Substitutions in a nanobody against a mosquito trafficking protein

The target is trafficking protein particle complex subunit 2-like protein from the Culex pipiens complex.

Target sequence: MCACVSIIGKDNSPLYIATANVDKEIELQYQVHASLDVIEEKCASSQKQNADGRELYLGLLNSTEIYKIYGYVTNTKVKFVIVIDSSNTSFRENEVRSMFRNLHSLYTDAVCNPFYIPGEPLTSKAFDSNVRNIITTN

Starting nanobody, numbered sequentially rather than by an antibody scheme: QVQLQESGGGLVQAGGSLRLSCAASGSISRINYMGWYRQAPGKEREFVAAILWNGTPRYADSVKGRFTISRDNAKNTVYLQMNSLKPEDTAVYYCAVLAYSPRYYLYWGQGTQVTVSS

A model of the two together, with the target as the first chain:
Amino acid sequence: MCACVSIIGKDNSPLYIATANVDKEIELQYQVHASLDVIEEKCASSQKQNADGRELYLGLLNSTEIYKIYGYVTNTKVKFVIVIDSSNTSFRENEVRSMFRNLHSLYTDAVCNPFYIPGEPLTSKAFDSNVRNIITTN
Amino acid sequence: QVQLQESGGGLVQAGGSLRLSCAASGSISRINYMGWYRQAPGKEREFVAAILWNGTPRYADSVKGRFTISRDNAKNTVYLQMNSLKPEDTAVYYCAVLAYSPRYYLYWGQGTQVTVSS
């Protein structure tokens, strides 16, 4: 089961979080923010080795006994993080990639609104509802 | 380093009220999450309430409508107003803070006892 979806700005400020279980939110936020250093490291390595194939999906960032944490970085250096419960065998890497593509599309729609100020939190109820639908349908 | 100072616990009759405070001090660049967990004897620690960086509150179902969380950003302090207290609310209440200084770390308070007598 998807446990968490988060969006982090290029300056590492939090922009959005949705968690499946509010009881676990502080732990999930910690895992997300602790993974930012891994994101930076993967971005630096990927650019050196694969300049033509700029894949936004970073893959598995970190794994704990109960979570697998996956990363994705837009060309504007906004970071997406998805946390999957490690015991959930119904999630495969292709599904995680699909979730990131959907999330990126939703993010793009939200930030293309002319009243949205870049770098500010994503507080739209429609955006939140659509992200939570991604979490629940996967 | 970040240090947490909790206050406001005590003994109260059922139906009464208490207000918990937790002040975060030290070298802090950003606070992403301030909240409260509680642990009753023989039970696991459970979530009570939290307030996010953007002011959004979160509540456990068992306390919705009775507890109100708020924060004073100037003082880096979170408050938990607990109304209509029940014996089932008896527990040690722990402040929890996710803060950047200079990396994100999860800080816990020492705990404050809340006892609700019937």

Nothing here rests on measurement, as every structure and every effect on binding is a prediction.

1. Problem: What does Asn32Leu in the nanobody's CDR1 do? Solution: The mutant is expected to be a stronger binder, and it becomes the parent sequence. Asn32 rests against target Pro14 and hydrogen-bonds to target His33. Leucine gives up that bond but lies against both residues and also reaches target Gln29, which suggests that nonpolar bulk is worth more here than the polar link.

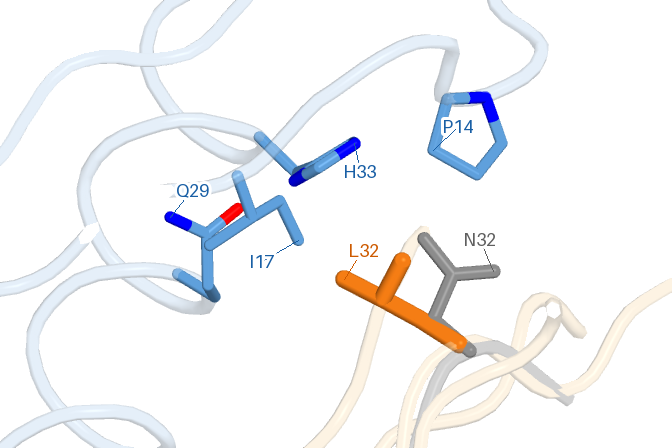
Asn32Leu, with the old side chain in gray, the new one in orange, and target Pro14, Ile17, Gln29 and His33 in blue. Each close-up shows one of several predicted models, with close polar atoms joined by dashes; the text follows the consensus of the predictions, so the two can differ.

2. Problem: How does Tyr104Trp in CDR3 fare? Solution: A stronger binder is expected, so Trp104 joins Leu32 in the parent sequence. Both rings sit against His33 on a target helix, and the broader indole may cover it better. Elsewhere, nanobody Tyr33 gains a hydrogen bond to target Glu25, while nanobody Trp53 loses touch with target Leu15 and Tyr16, so the effect may not be purely local.

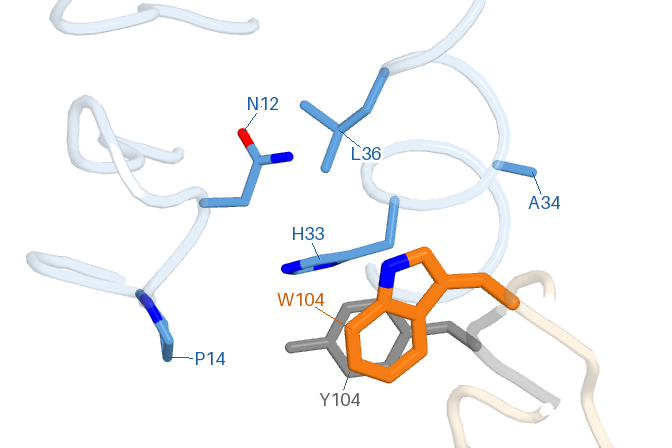
Tyr104Trp, shown with target His33, Ala34 and Leu36.

3. Problem: What follows from combining Leu52Phe and Tyr59Glu in CDR2? Solution: This mutant is expected to be a far weaker binder and is dropped. Leu52 only grazes target Glu25, as Tyr59 does target Val22. Phe52 meets target Ile17, whereas Glu59 finds no lasting partner. Nanobody Trp53 loses its own contact with Ile17, and nanobody Arg30 its hydrogen bond to the target Asn12 backbone. The new ring may displace its neighbor, but neither substitution can be blamed alone.

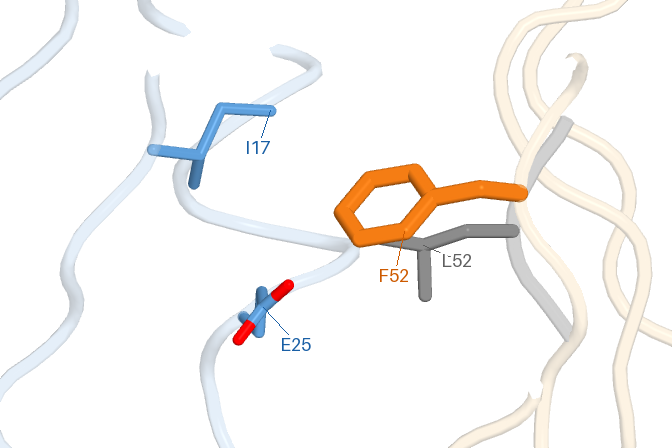
Leu52Phe, shown with target Ile17 and Glu25.

4. Problem: What happens with Tyr33Arg in CDR1? Solution: The expected result is a much weaker binder, and tyrosine stays. Tyr33 hydrogen-bonds to target Glu25 and lies along Glu25, Ile26 and Gln29 of the helix. Arginine could in principle pair with the glutamate, but the mutant cannot be placed reliably on the target. The flat ring probably provides a fit that a flexible, charged chain cannot.

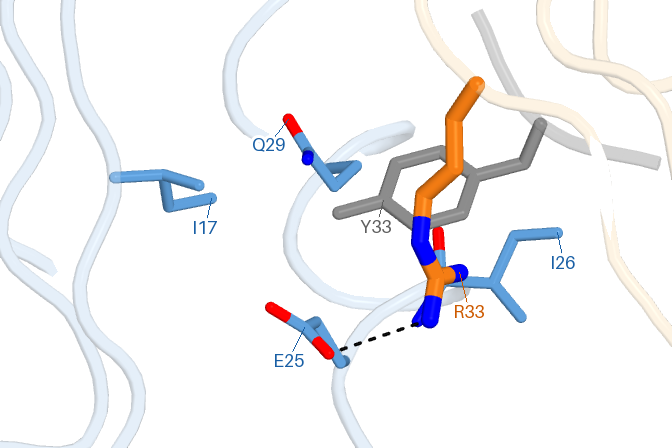
Tyr33Arg, shown with target Glu25, Ile26 and Gln29.

5. Problem: How do Arg30Asn in CDR1 and Leu98Ile in CDR3 act together? Solution: They are expected to give a weaker binder, and neither is kept. Arg30 bonds to the backbone of target Asn12 and leans on Ser13, while the shorter asparagine has no stable hold on that loop. Ile98 retains leucine's contacts with target Gln29 and Tyr30 and adds Ile26. Losing the loop is a plausible cause, though the pair leaves this unresolved.

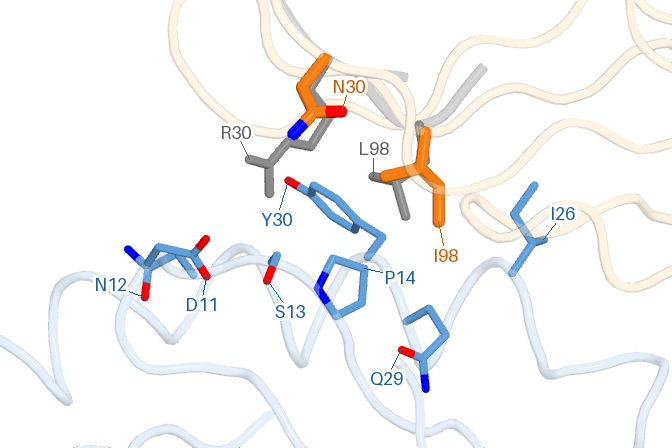
Arg30Asn and Leu98Ile, shown with target Asn12, Ser13, Ile26, Gln29 and Tyr30.

6. Problem: What is the effect of Arg58His in CDR2? Solution: A far weaker binder is expected, so the parent sequence stands. Arg58 touches target Val22 and forms a salt bridge with target Glu25. Histidine keeps the Val22 contact but offers the glutamate only a hydrogen bond. Since histidine is shorter and mostly uncharged, the site appears to need arginine's charge, its reach, or both.

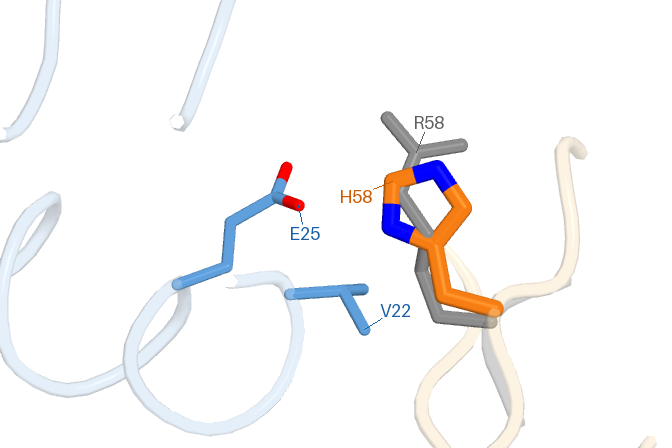
Arg58His, shown with target Val22 and Glu25.

7. Problem: What does Arg30Pro do in CDR1? Solution: The mutant is expected to be a weaker binder and is set aside. The bond to the target Asn12 backbone and the contact with Ser13 both vanish, with nothing in their place. Proline is compact and cannot donate a hydrogen bond, so release of this target loop likely explains the cost.

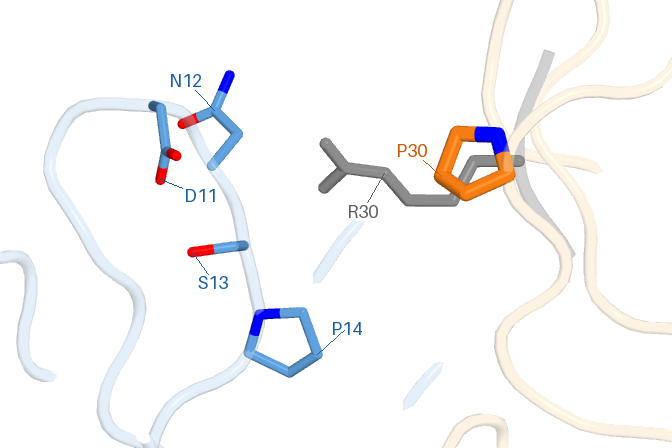
Arg30Pro, shown with the target loop from Asp11 to Pro14.

8. Problem: How does Leu98Phe in CDR3 fare? Solution: It is expected to make a much weaker binder, and the parent sequence is unchanged. Phenylalanine keeps target Gln29 and Tyr30 and extends to His33. Meanwhile nanobody Leu32 trades target His33 for Ile17 and Gln29, and nanobody Ala50 loses target Ile26. The ring may crowd its surroundings, but the contacts do not explain so large a drop.

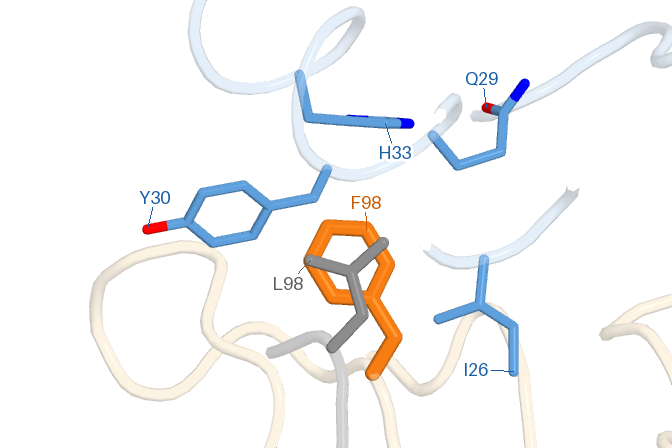
Leu98Phe, shown with target Ile26, Gln29, Tyr30 and His33.

9. Problem: What if Tyr33Lys in CDR1 accompanies Leu98Phe? Solution: Again a far weaker binder is expected, and the pair is discarded. In the parent sequence, Tyr33 and Leu98 together cover target Glu25, Ile26, Gln29 and Tyr30. The mutant has no dependable modelled arrangement, so its contacts cannot be read. Leu98Phe is already costly alone, which leaves lysine's share unknown.

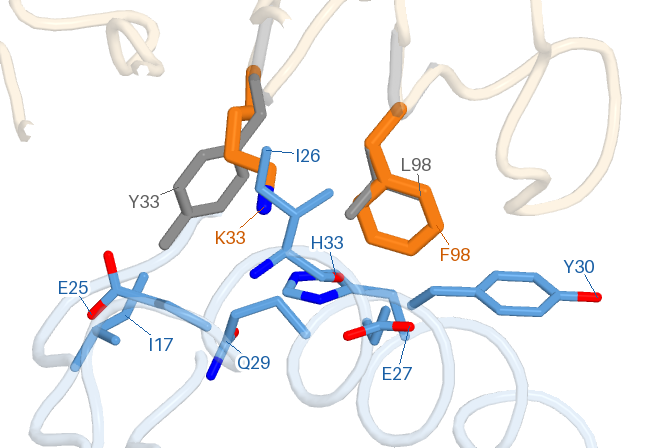
Tyr33Lys and Leu98Phe overlaid on the parent sequence's pose, with target Glu25, Ile26, Gln29, Tyr30 and His33.

10. Problem: What comes of pairing Leu98Phe with Leu106Ile, both in CDR3? Solution: This mutant is expected to be a stronger binder, and both substitutions enter the parent sequence. Phe98 adds target Ile26 and His33 to leucine's Gln29 and Tyr30, while Ile106 touches target Ile26 and Tyr30 just as Leu106 does. The gain comes even though nanobody Tyr33 loses its hydrogen bond to target Glu25. Only Leu106Ile separates this from mutant 8, so isoleucine's different branching may let the ring settle against the helix. Its effect without Phe98 is untested.

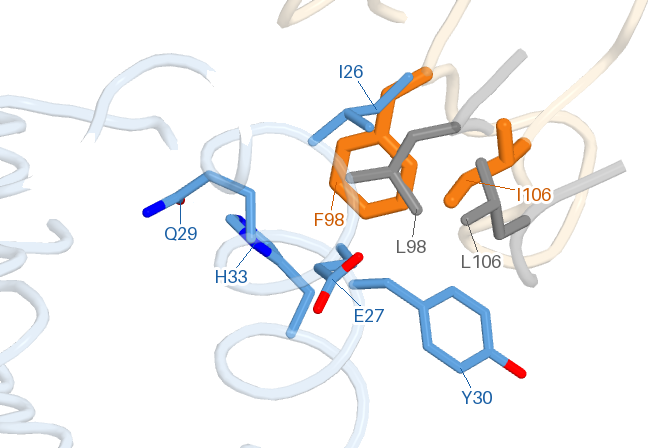
Leu98Phe and Leu106Ile, shown with target Ile26, Gln29, Tyr30 and His33.

11. Problem: What does Tyr33Trp do in CDR1? Solution: The expectation is a much weaker binder, so Tyr33 remains. Tyrosine now rests on target Glu25 and Ile26, whereas the tryptophan mutant yields no trustworthy model of the complex. Being aromatic is apparently not enough, and the larger indole may not fit the space.

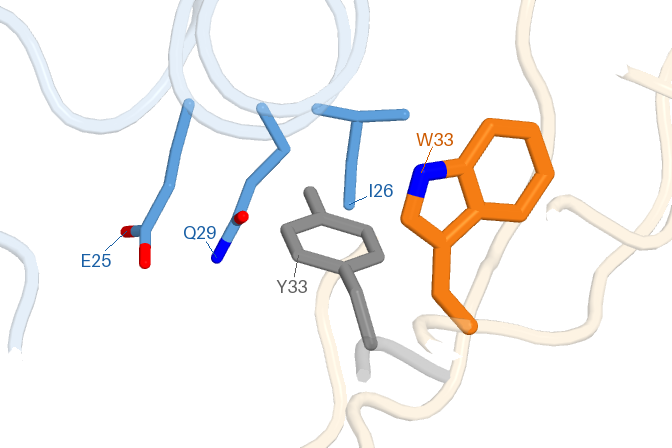
Tyr33Trp, shown with target Glu25, Ile26 and Gln29.

12. Problem: How does Trp104Met in CDR3 compare? Solution: It is expected to be a weaker binder and is not carried forward. Tryptophan contacts target His33, while methionine also reaches Tyr30 and Ala34. Nanobody Tyr100 gains a hydrogen bond to target His33, and nanobody Leu32 returns to that histidine at the expense of target Ile17 and Gln29. A broad, rigid ring seems to serve better here than a flexible chain with more neighbors.

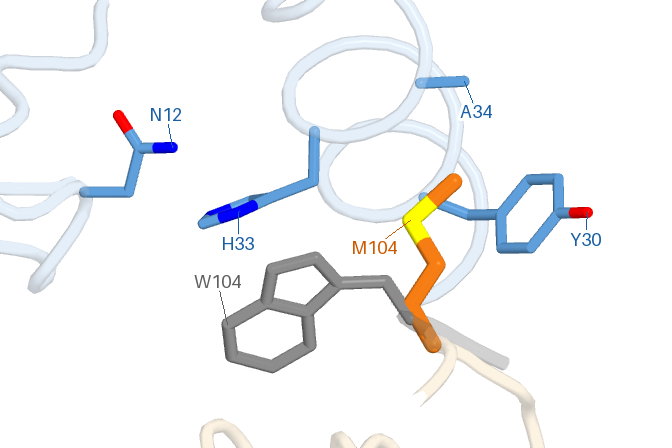
Trp104Met, shown with target Tyr30, His33 and Ala34.

13. Problem: What results from Tyr33Lys in CDR1 with Tyr105Lys in CDR3? Solution: A far weaker binder is expected, and both tyrosines stay. Tyr33 sits on target Glu25 and Ile26, while Tyr105 merely brushes target Tyr30. With the lysines, the nanobody's position becomes uncertain. The other mutants at position 33 make that substitution the likelier cause, although it is not isolated here.

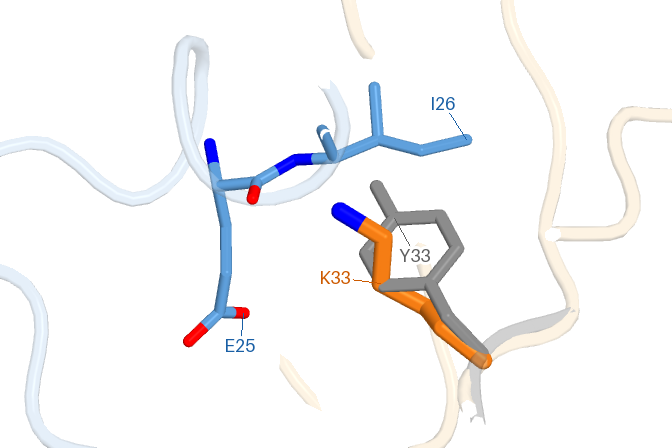
Tyr33Lys overlaid on the parent sequence's pose, with target Glu25 and Ile26.

14. Problem: What is the effect of Arg30Tyr in CDR1? Solution: The mutant is expected to bind about as well as the parent sequence, which keeps arginine. Tyrosine gives up target Asn12 and Ser13 but lies against Pro14 in the same loop. Aromatic rings pair well with proline, so one hold on the loop may replace another, something neither Asn30 nor Pro30 provides.

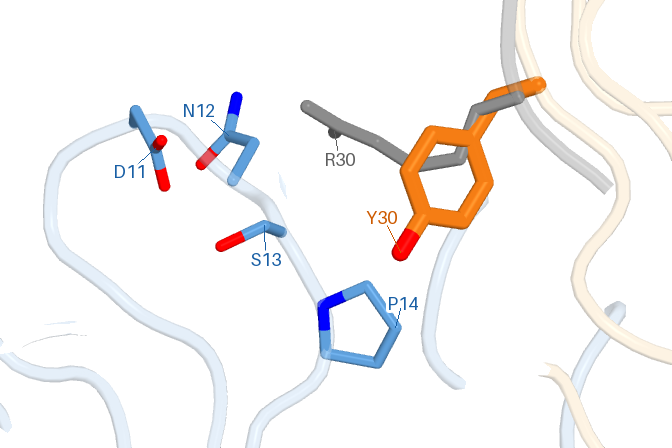
Arg30Tyr, shown with target Asn12, Ser13 and Pro14.

15. Problem: What happens when Leu52Phe and Arg58Pro are combined in CDR2? Solution: The mutant is expected to be a much weaker binder and is dropped. Leu52 hardly meets the target, but Arg58 contacts target Val22, forms the Glu25 salt bridge and bonds to the Ile17 backbone, despite the like charge of target Arg132 nearby. No reliable placement emerges for the mutant. Proline could supply neither polar link, yet Phe52 also appears in the unfavorable mutant 3, so both may contribute.

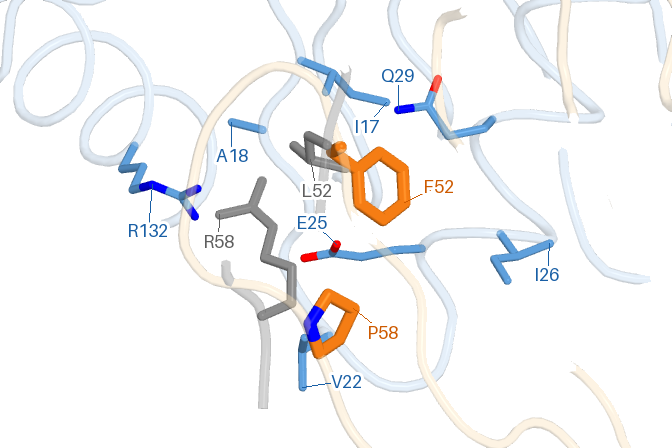
Leu52Phe and Arg58Pro, shown with target Ile17, Val22, Glu25 and Arg132.

The best design overall is mutant 10, carrying Asn32Leu, Leu98Phe, Tyr104Trp and Leu106Ile. It is expected to be a far stronger binder than the starting nanobody, and its interface is modelled with confidence.

Final sequence: QVQLQESGGGLVQAGGSLRLSCAASGSISRILYMGWYRQAPGKEREFVAAILWNGTPRYADSVKGRFTISRDNAKNTVYLQMNSLKPEDTAVYYCAVFAYSPRWYIYWGQGTQVTVSS

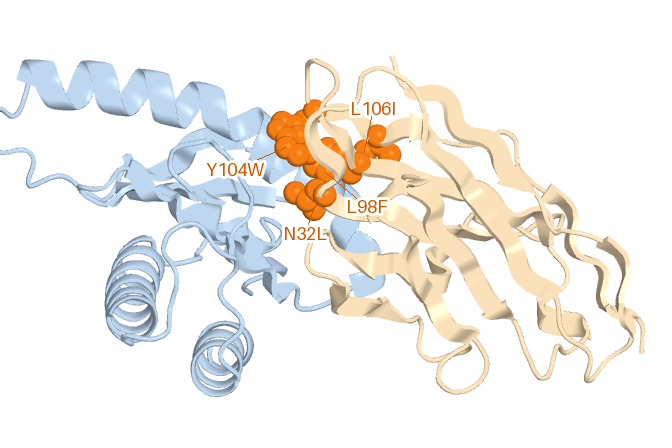
The whole final complex, with the target in pale blue, the nanobody in pale orange, and the side chains that differ from the start as orange spheres.

The predictions favor a binder that covers the target's helical face at Ile26, Gln29, Tyr30 and His33 with nonpolar and aromatic side chains. On the nanobody, that means leucine at 32, tyrosine at 33, tryptophan at 104, and phenylalanine at 98 provided isoleucine is at 106. They also favor a long, positive arginine at 58 facing target Glu25, and a residue at 30, such as arginine or tyrosine, that reaches the target loop from Asn12 to Pro14. Nanobody Trp53 lies along target Pro14 to Ile17, framework Tyr37 meets target Ile26, and framework Phe47 meets target Val22 and Asp23, though no mutant tests these positions.

The predictions argue against replacing nanobody Tyr33 with a charged or larger side chain, removing the salt bridge at 58, letting position 30 lose the loop, or exchanging the ring at 104 for methionine. Phenylalanine at 52 is suspect but never tested alone. Extra contacts do not by themselves mean stronger predicted binding, and a bulky substitution is best judged together with its neighbors.